Designing a minibinder against SecB

How can a small helical protein grip a patch of beta strands where greasy side chains lie among charged ones? It must shield the greasy groups from water while leaving the charges solvated or paired. Our target is the protein-export protein SecB from Erythrobacter litoralis.

Target sequence: MADEGDVLTDLDMDPAAGGNGADNRPTAGFITQYIKDMSVENPNAPGVYQWQEQPQIDLQFNIGANAVNEEVTEVELKINVEAKTDQGALYIIELVYAGLVGIRNLGDDQAHMFVYAEAPRILFPFARRVIADATRDLGFQPLMLDPIDFNGLYMQRLQQKAAEEAQGEGGETPAGDA

Starting binder: PIWIIEIMIRAMRDLRERRDNGEGPEEIRRMLRALRPALEQFLREYPDDEEAREAAEEAMAIQ

Predicted complex (target, then binder):
């Protein structure tokens, strides 16, 4: 009993100087977002609007990152969409939807996860809207992209990377020979 | 939030150095175009912070 008051009082260590505490807190957030690049093609208009076959949608995405400095990174969500039938393409869309993210006081692993999982998750609904609007304006039924589990994909990549490193270490490790 | 203003100011300065060093001038111009209105929007939310406004105006004059 006797010393708990002393510990609480003197060892506050200046949380009232809060600026130091706020400066040290792990923080991440979006500064801004934008369409970095977009290509939209309607190569078989106007004949394409008479085609009867339901198109097959081919969707590919990639995540890129470009450091500005130690605290700011541009995260790129790259989405490629092709709608096609046996008669040819209805449309081809290539979108780079990007955002500037600020990161402060995160460890390298936490920052990597924010850039490659959390930021794409936040950007995705906006990129989805851009694509839906584009497909509608091309004269087709709007394409609403299905949700993507970016956190799940990130964790899967970590497991694959760990397995590849273990396989490489096993190949380089002479444990069977020792 | 104030920490975002601070890092935007530092980012604009760092982009200036990269531009002066000849790094990707189109990409740097795009990033500066994105940062300027974002910084202006955040400064409108903190009209009484004279130090932040002065630092931001200096950083934006690099444009």
């Amino acid at each position: 009993m006797a010393d708990e008051g002393d510990v609480l009082t003197d060892l506050d260590m200046d949380p009232a100087a809060g600026g130091n505490g706020a400066d040290n807190r792990p923080t991440a957030g979006f500064i801004t977002q934008y369409i970095k690049d977009m290509s939209v093609e309607n190569p078989n208009a106007p004949g394409v609007y008479q085609w009867q076959e339901q198109p097959q949608i081919d969707l590919q995405f990639n995540i890129g990152a470009n450091a500005v400095n130690e605290e700011v990174t541009e995260v790129e969500l790259k989405i490629n969409v092709e709608a096609k039938t046996d008669q040819g393409a209805l449309y081809i869309i290539e979108l780079v939807y990007a955002g500037l993210v600020g990161i402060r006081n995160l460890g390298d692993d936490q920052a990597h996860m924010f850039v490659y999982a959390e930021a794409p998750r936040i950007l995705f609904p906006f990129a989805r809207r851009v694509i839906a609007d584009a497909t509608r304006d091309l004269g087709f039924q709007p394409l609403m992209l299905d949700p993507i589990d970016f956190n799940g994909l990130y964790m899967q990549r970590l497991q694959q990377k760990a397995a590849e490193e273990a396989q490489g270490e096993g190949g380089e490790t002479p444990a069977g020979d020792a | 939030p104030i920490w975002i203003i601070e890092i935007m100011i530092r980012a604009m300065r760092d982009l200036r150095e990269r531009r002066d060093n000849g790094e990707g001038p189109e990409e740097i111009r795009r990033m500066l175009r994105a940062l300027r209105p974002a910084l202006e929007q955040f400064l409108r939310e903190y009209p009484d912070d004279e130090e932040a406004r002065e630092a931001a105006e200096e950083a934006m004059a690099i444009q």

Every structure and every effect on binding here is computed, not measured. Each round makes replacements in the parent sequence, the best binder so far.

The starting binder has no reliable placement on SecB, so we cannot say what its residues touch. Is a variant with R to W at position 18 in helix 1, plus A to L at 34 and L to F at 35 in helix 2, a stronger binder? No, it is predicted to be weaker. It has no dependable pose either, so contacts cannot tell us why.

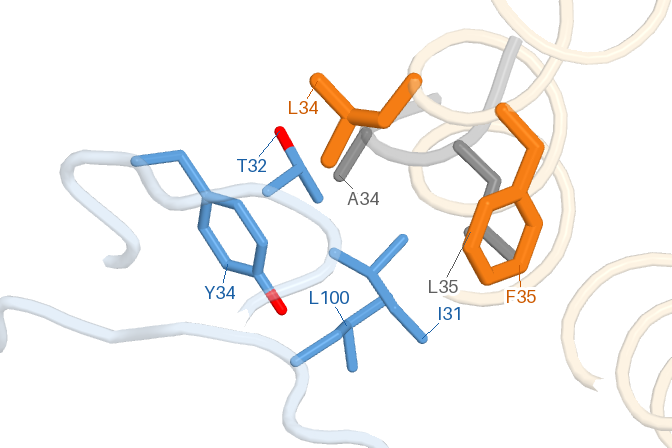
A to L at 34 and L to F at 35 with target I31, T32, Y34 and L100, showing old side chains in gray, new ones in orange and target residues in blue. Dashes in these pictures mark polar contacts in a single prediction; some don't hold up in repeat predictions, and the text doesn't count them.

How do E to Y at position 6, M to W at 8, D to T at 14 and R to L at 18, all in helix 1, change affinity? They probably lower it, by the prediction. Three charges are gone, and the placement stays uncertain.

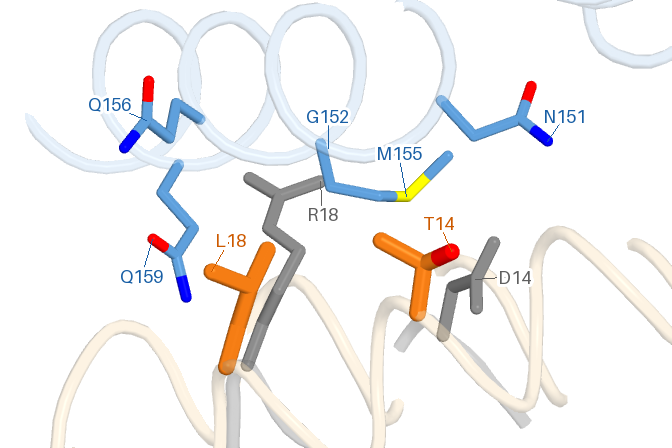
R to L at 18 and D to T at 14 with target N151, M155 and Q159, the old binder overlaid on the new pose.

Can you tell me whether I to K at position 7 and D to Y at 14, both in helix 1, lose or gain affinity? The modelled affinity falls, with no trustworthy contacts to explain it.

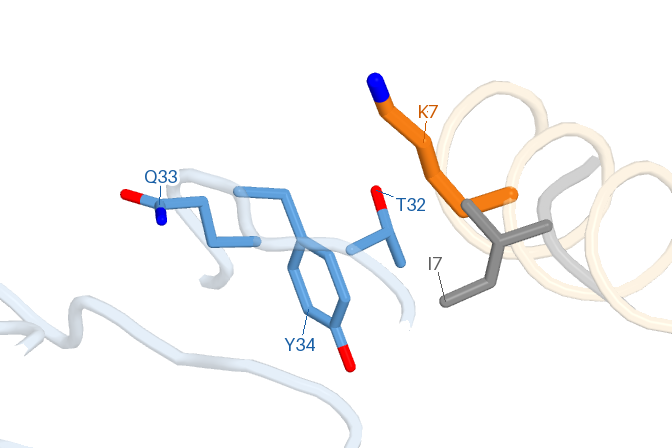
I to K at 7 with target T32, Q33 and Y34, old binder overlaid.

How would R to Y at position 10 and D to N at 14, a helical turn apart, change the interaction? They are expected to weaken it. Removing these two charges leaves the pose unresolved.

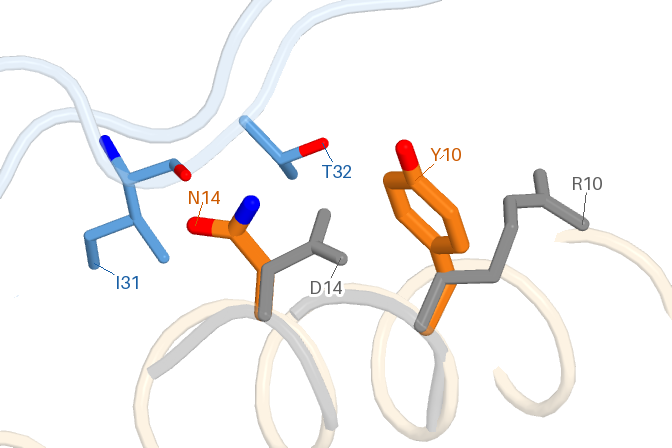
R to Y at 10 and D to N at 14 with target I31 and T32, old binder overlaid.

Take I to W at position 7 and, in helix 2, M to L at 31, A to T at 34 and F to V at 42. Is this a stronger binder? No, it is computed to be weaker, and where it sits remains unclear.

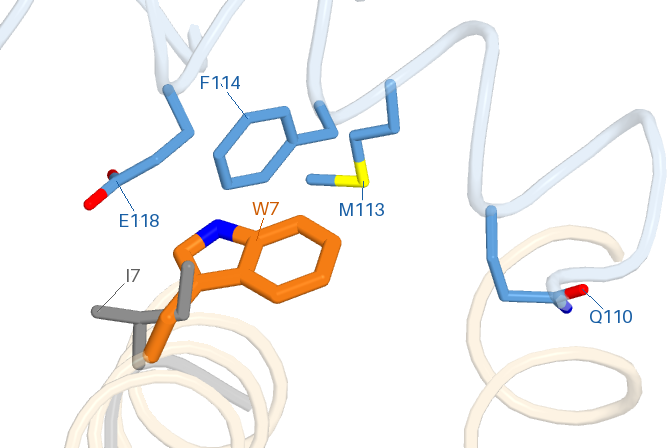
I to W at 7 with target Q110, M113, F114 and E118, old binder overlaid.

How do W to P at position 3 and I to A at 9, in helix 1, change affinity? The prediction lowers it slightly. Both shed nonpolar surface, but without a settled pose that explanation is a guess.

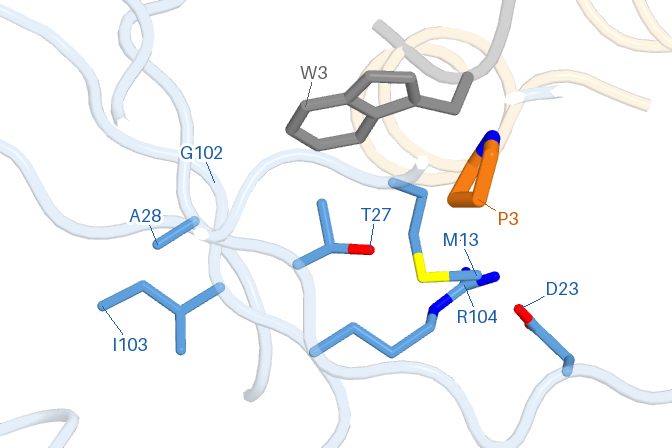
W to P at 3 with target T27, A28, G102 and R104.

Who can say whether E to W at position 6, R to M at 10 and L to M at 15, along the same helix, lose or gain affinity? They lose predicted affinity. This greasier helix still finds no definite site.

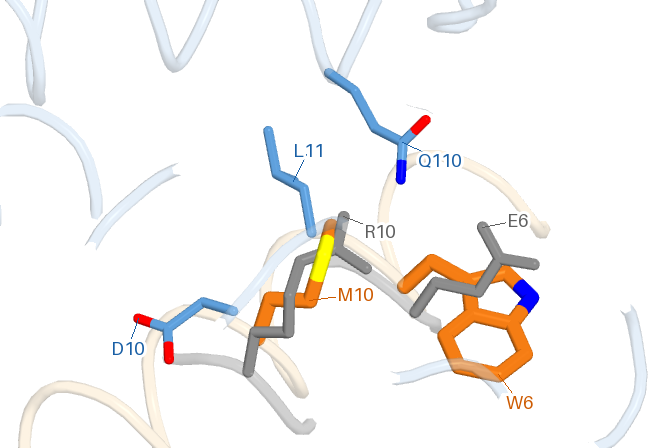
R to M at 10 and E to W at 6 with target D10, L11 and Q110, old binder overlaid.

How would W to M at position 3 and M to W at 8, with the helix 2 charge reversal R to E at 30, change the interaction? They would weaken it, as modelled. The geometry is too doubtful to suggest a cause.

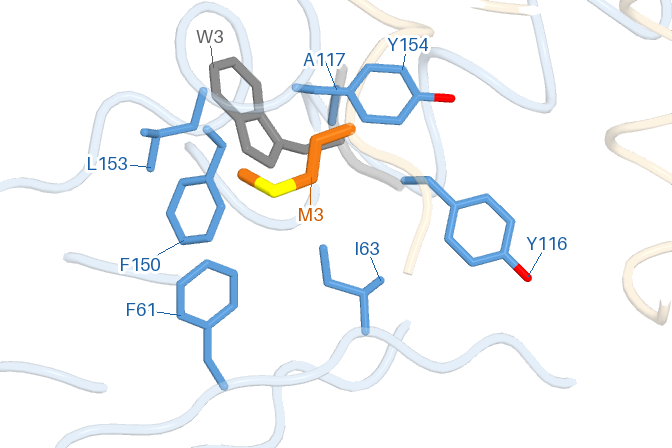
W to M at 3 with target F61, Y116, F150 and Y154, old binder overlaid.

Do I to Y at position 7, R to E at 10, A to Y at 11 and L to Q at 35 make a stronger binder? No, a weaker one is predicted, again without a credible placement. The starting binder remains the parent sequence.

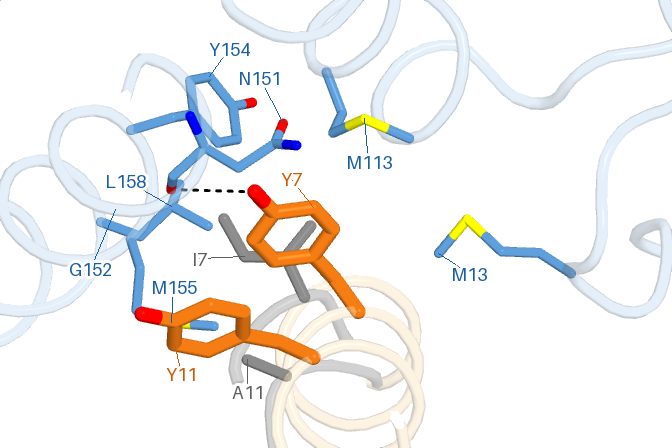
I to Y at 7 and A to Y at 11 with target M113, Y154 and M155, old binder overlaid.

How do P to V at position 1, in the opening loop, and I to L at 2 and M to A at 8, in helix 1, change affinity? They raise the computed affinity slightly, and all three enter the parent sequence. A pose now emerges, with binder A8 resting against target I31, while V1 and L2 make no lasting contact. Perhaps the small alanine lets the helix approach the strand, although this round does not isolate it.

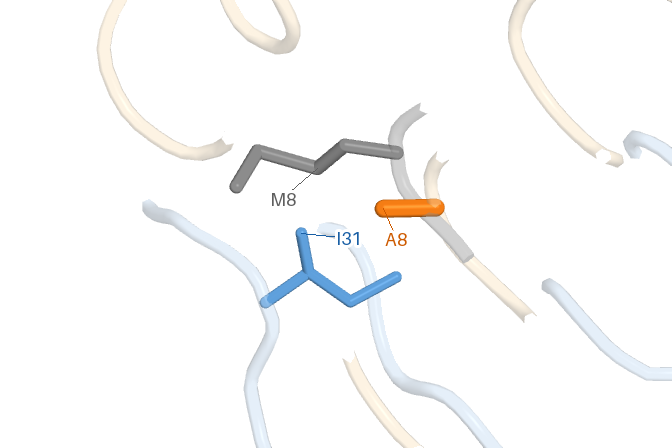
M to A at 8 with target I31.

Now consider W to H at position 3, I to L at 4, I to F at 7 and M to L at 31. In the parent sequence, W3 lies against target T27, A28, G102 and R104, and I4 against target I31. Binder I7 meets target E71, V72, G102 and R104, and M31 meets target E74 and L100. Would you tell me whether affinity is lost or gained? It is predicted to be lost. The pose becomes uncertain again, and no single replacement can be blamed.

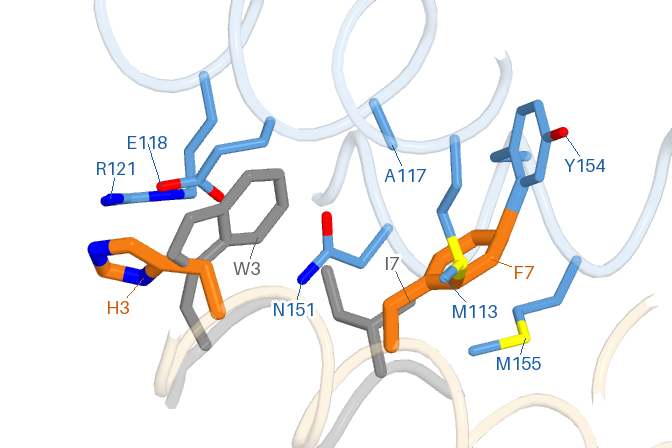
I to F at 7 and W to H at 3 with target M113, E118 and Y154, old binder overlaid.

How would I to L at position 4, Q to R at 41 in helix 2 and E to P at 50 in helix 3 change the interaction? Of the old residues, only I4 steadily touches the target, at I31. The modelled strength hardly changes, so the parent sequence stays. Binder L4 meets target G29, R41 hydrogen-bonds to the backbone of target I31, and P50 finds no steady partner. The backbone of binder A34 gains a hydrogen bond to target T32, while M31 loses target E74. These gains and losses may cancel.

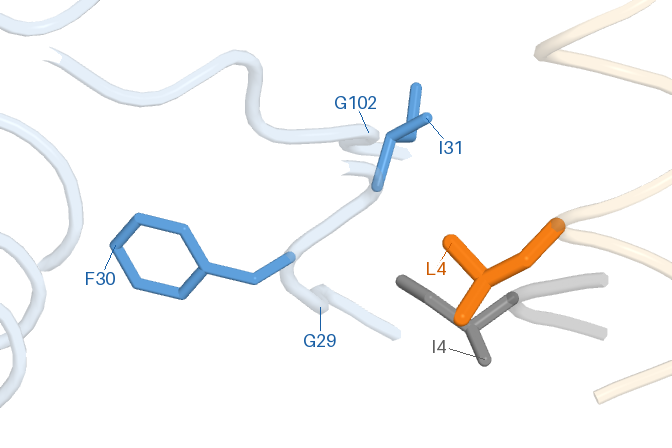
I to L at 4 with target G29, F30, I31 and G102.

Next come E to Q at position 6, I to K at 7 and F to Y at 42. Binder E6 forms a salt bridge with target R104, I7 covers the patch around target V72 and G102, and F42 leans on target I31. Is the variant a stronger binder? No, it is predicted to be weaker, and its placement is no longer reliable. Plausibly, losing a charge pair and putting polar groups into nonpolar contacts are both costly.

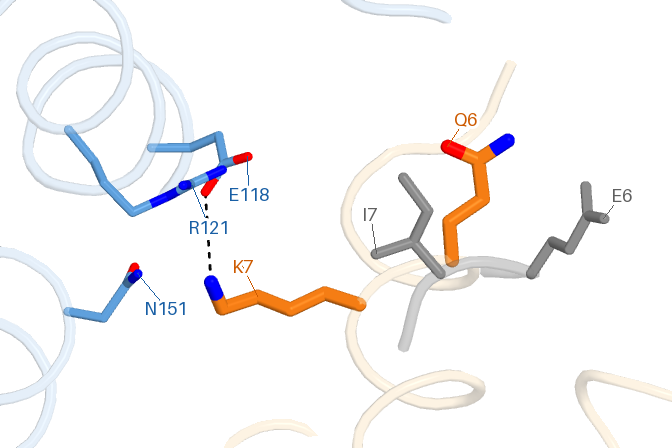
I to K at 7 and E to Q at 6 with target E118, R121 and N151, old binder overlaid.

How do W to H at position 3, I to F at 7, A to I at 34 and P to A at 37 change affinity? Binder W3 and I7 both touch target G102 and R104, among others. In helix 2, A34 touches target Y34, and P37 has no steady partner. Predicted affinity rises greatly, and all four replacements are carried forward.

Binder H3 keeps only target T27, while F7 retains the isoleucine's contacts and adds target T27, I31 and I103. Binder I34 lies against target Y34, and A37 still lacks a partner. Elsewhere, binder I4 gains target G29, and R30 forms a salt bridge with target E74, though it also nears the positive target K36. The broad phenyl ring may cover the strands better, and removing proline may steady helix 2. Yet H3 and F7 also appeared in the eleventh round, which fared worse, so any benefit from them seems to depend on the accompanying replacements.

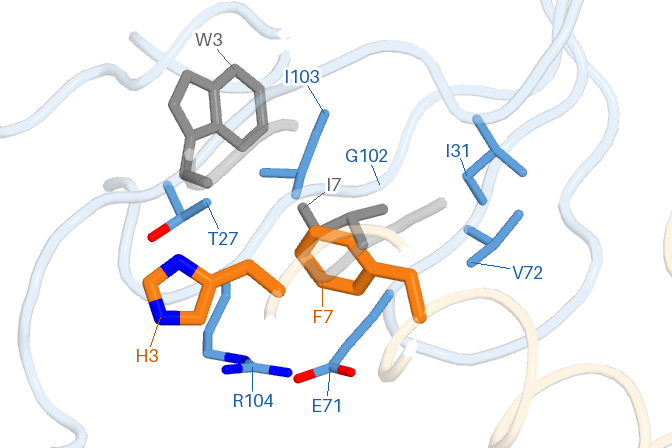
I to F at 7 and W to H at 3 with target T27, I31, V72, G102 and R104.

Consider I to L at position 4 with R to K at 18. Binder I4 now touches target L8, G29 and I31, and R18 hydrogen-bonds to the backbone of target V68. Could you tell me whether this loses or gains affinity? It gains slightly in the prediction, and both are kept. Binder L4 retains only target G29, and K18 just grazes target V68, so the contacts do not explain the gain.

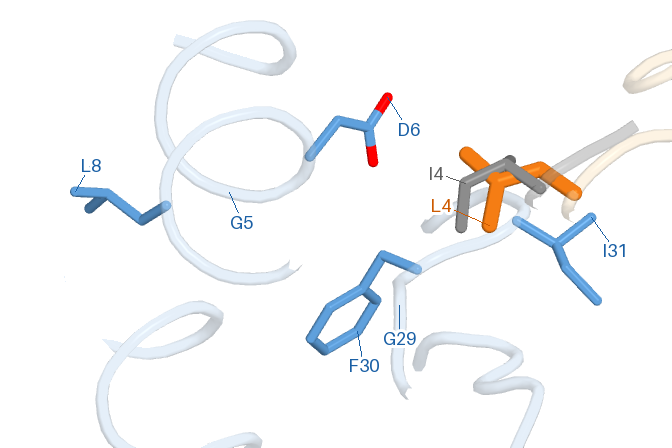
I to L at 4 with target L8, G29, F30 and I31.

That variant is the best overall, predicted to bind far better than the start, with moderate confidence in its interface.

Final binder: VLHLIEFAIRAMRDLREKRDNGEGPEEIRRMLRILRAALEQFLREYPDDEEAREAAEEAMAIQ

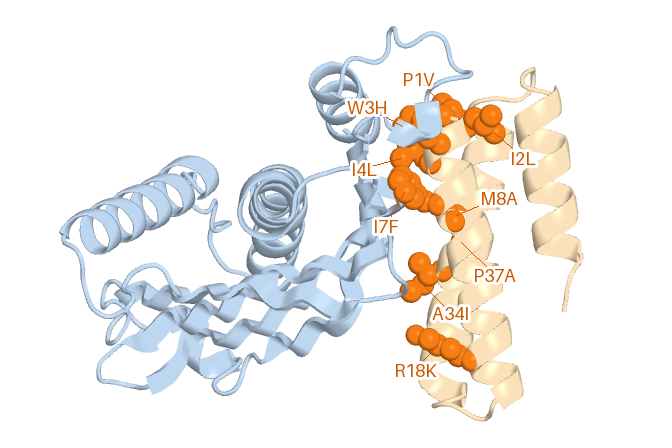
The final complex, with the target pale blue, the binder pale orange and side chains that differ from the start as orange spheres.

So what does SecB want from a binder? The predictions favor a nonpolar face built from two helices. On helix 1, aromatic F7 spans the target strands around I31, V72 and G102. Small A8 and A11 meet target I31 and V72, while H3, L4 and L15 meet target T27, G29 and V68. On helix 2, M31 and L35 cover target L100, and I34, A38 and F42 rest on target Y34, T32 and I31. Around this face, the favored design pairs binder E6 with target R104, R10 with target E71 and R30 with target E74, and D14 hydrogen-bonds to target N69.

And what should we avoid? The predictions disfavor the variants carrying lysine, tryptophan or tyrosine at binder position 7, tryptophan at 8, leucine at 31, or an uncharged residue at 6 or 14. Each came with other replacements, so these are cautions rather than rules for single residues.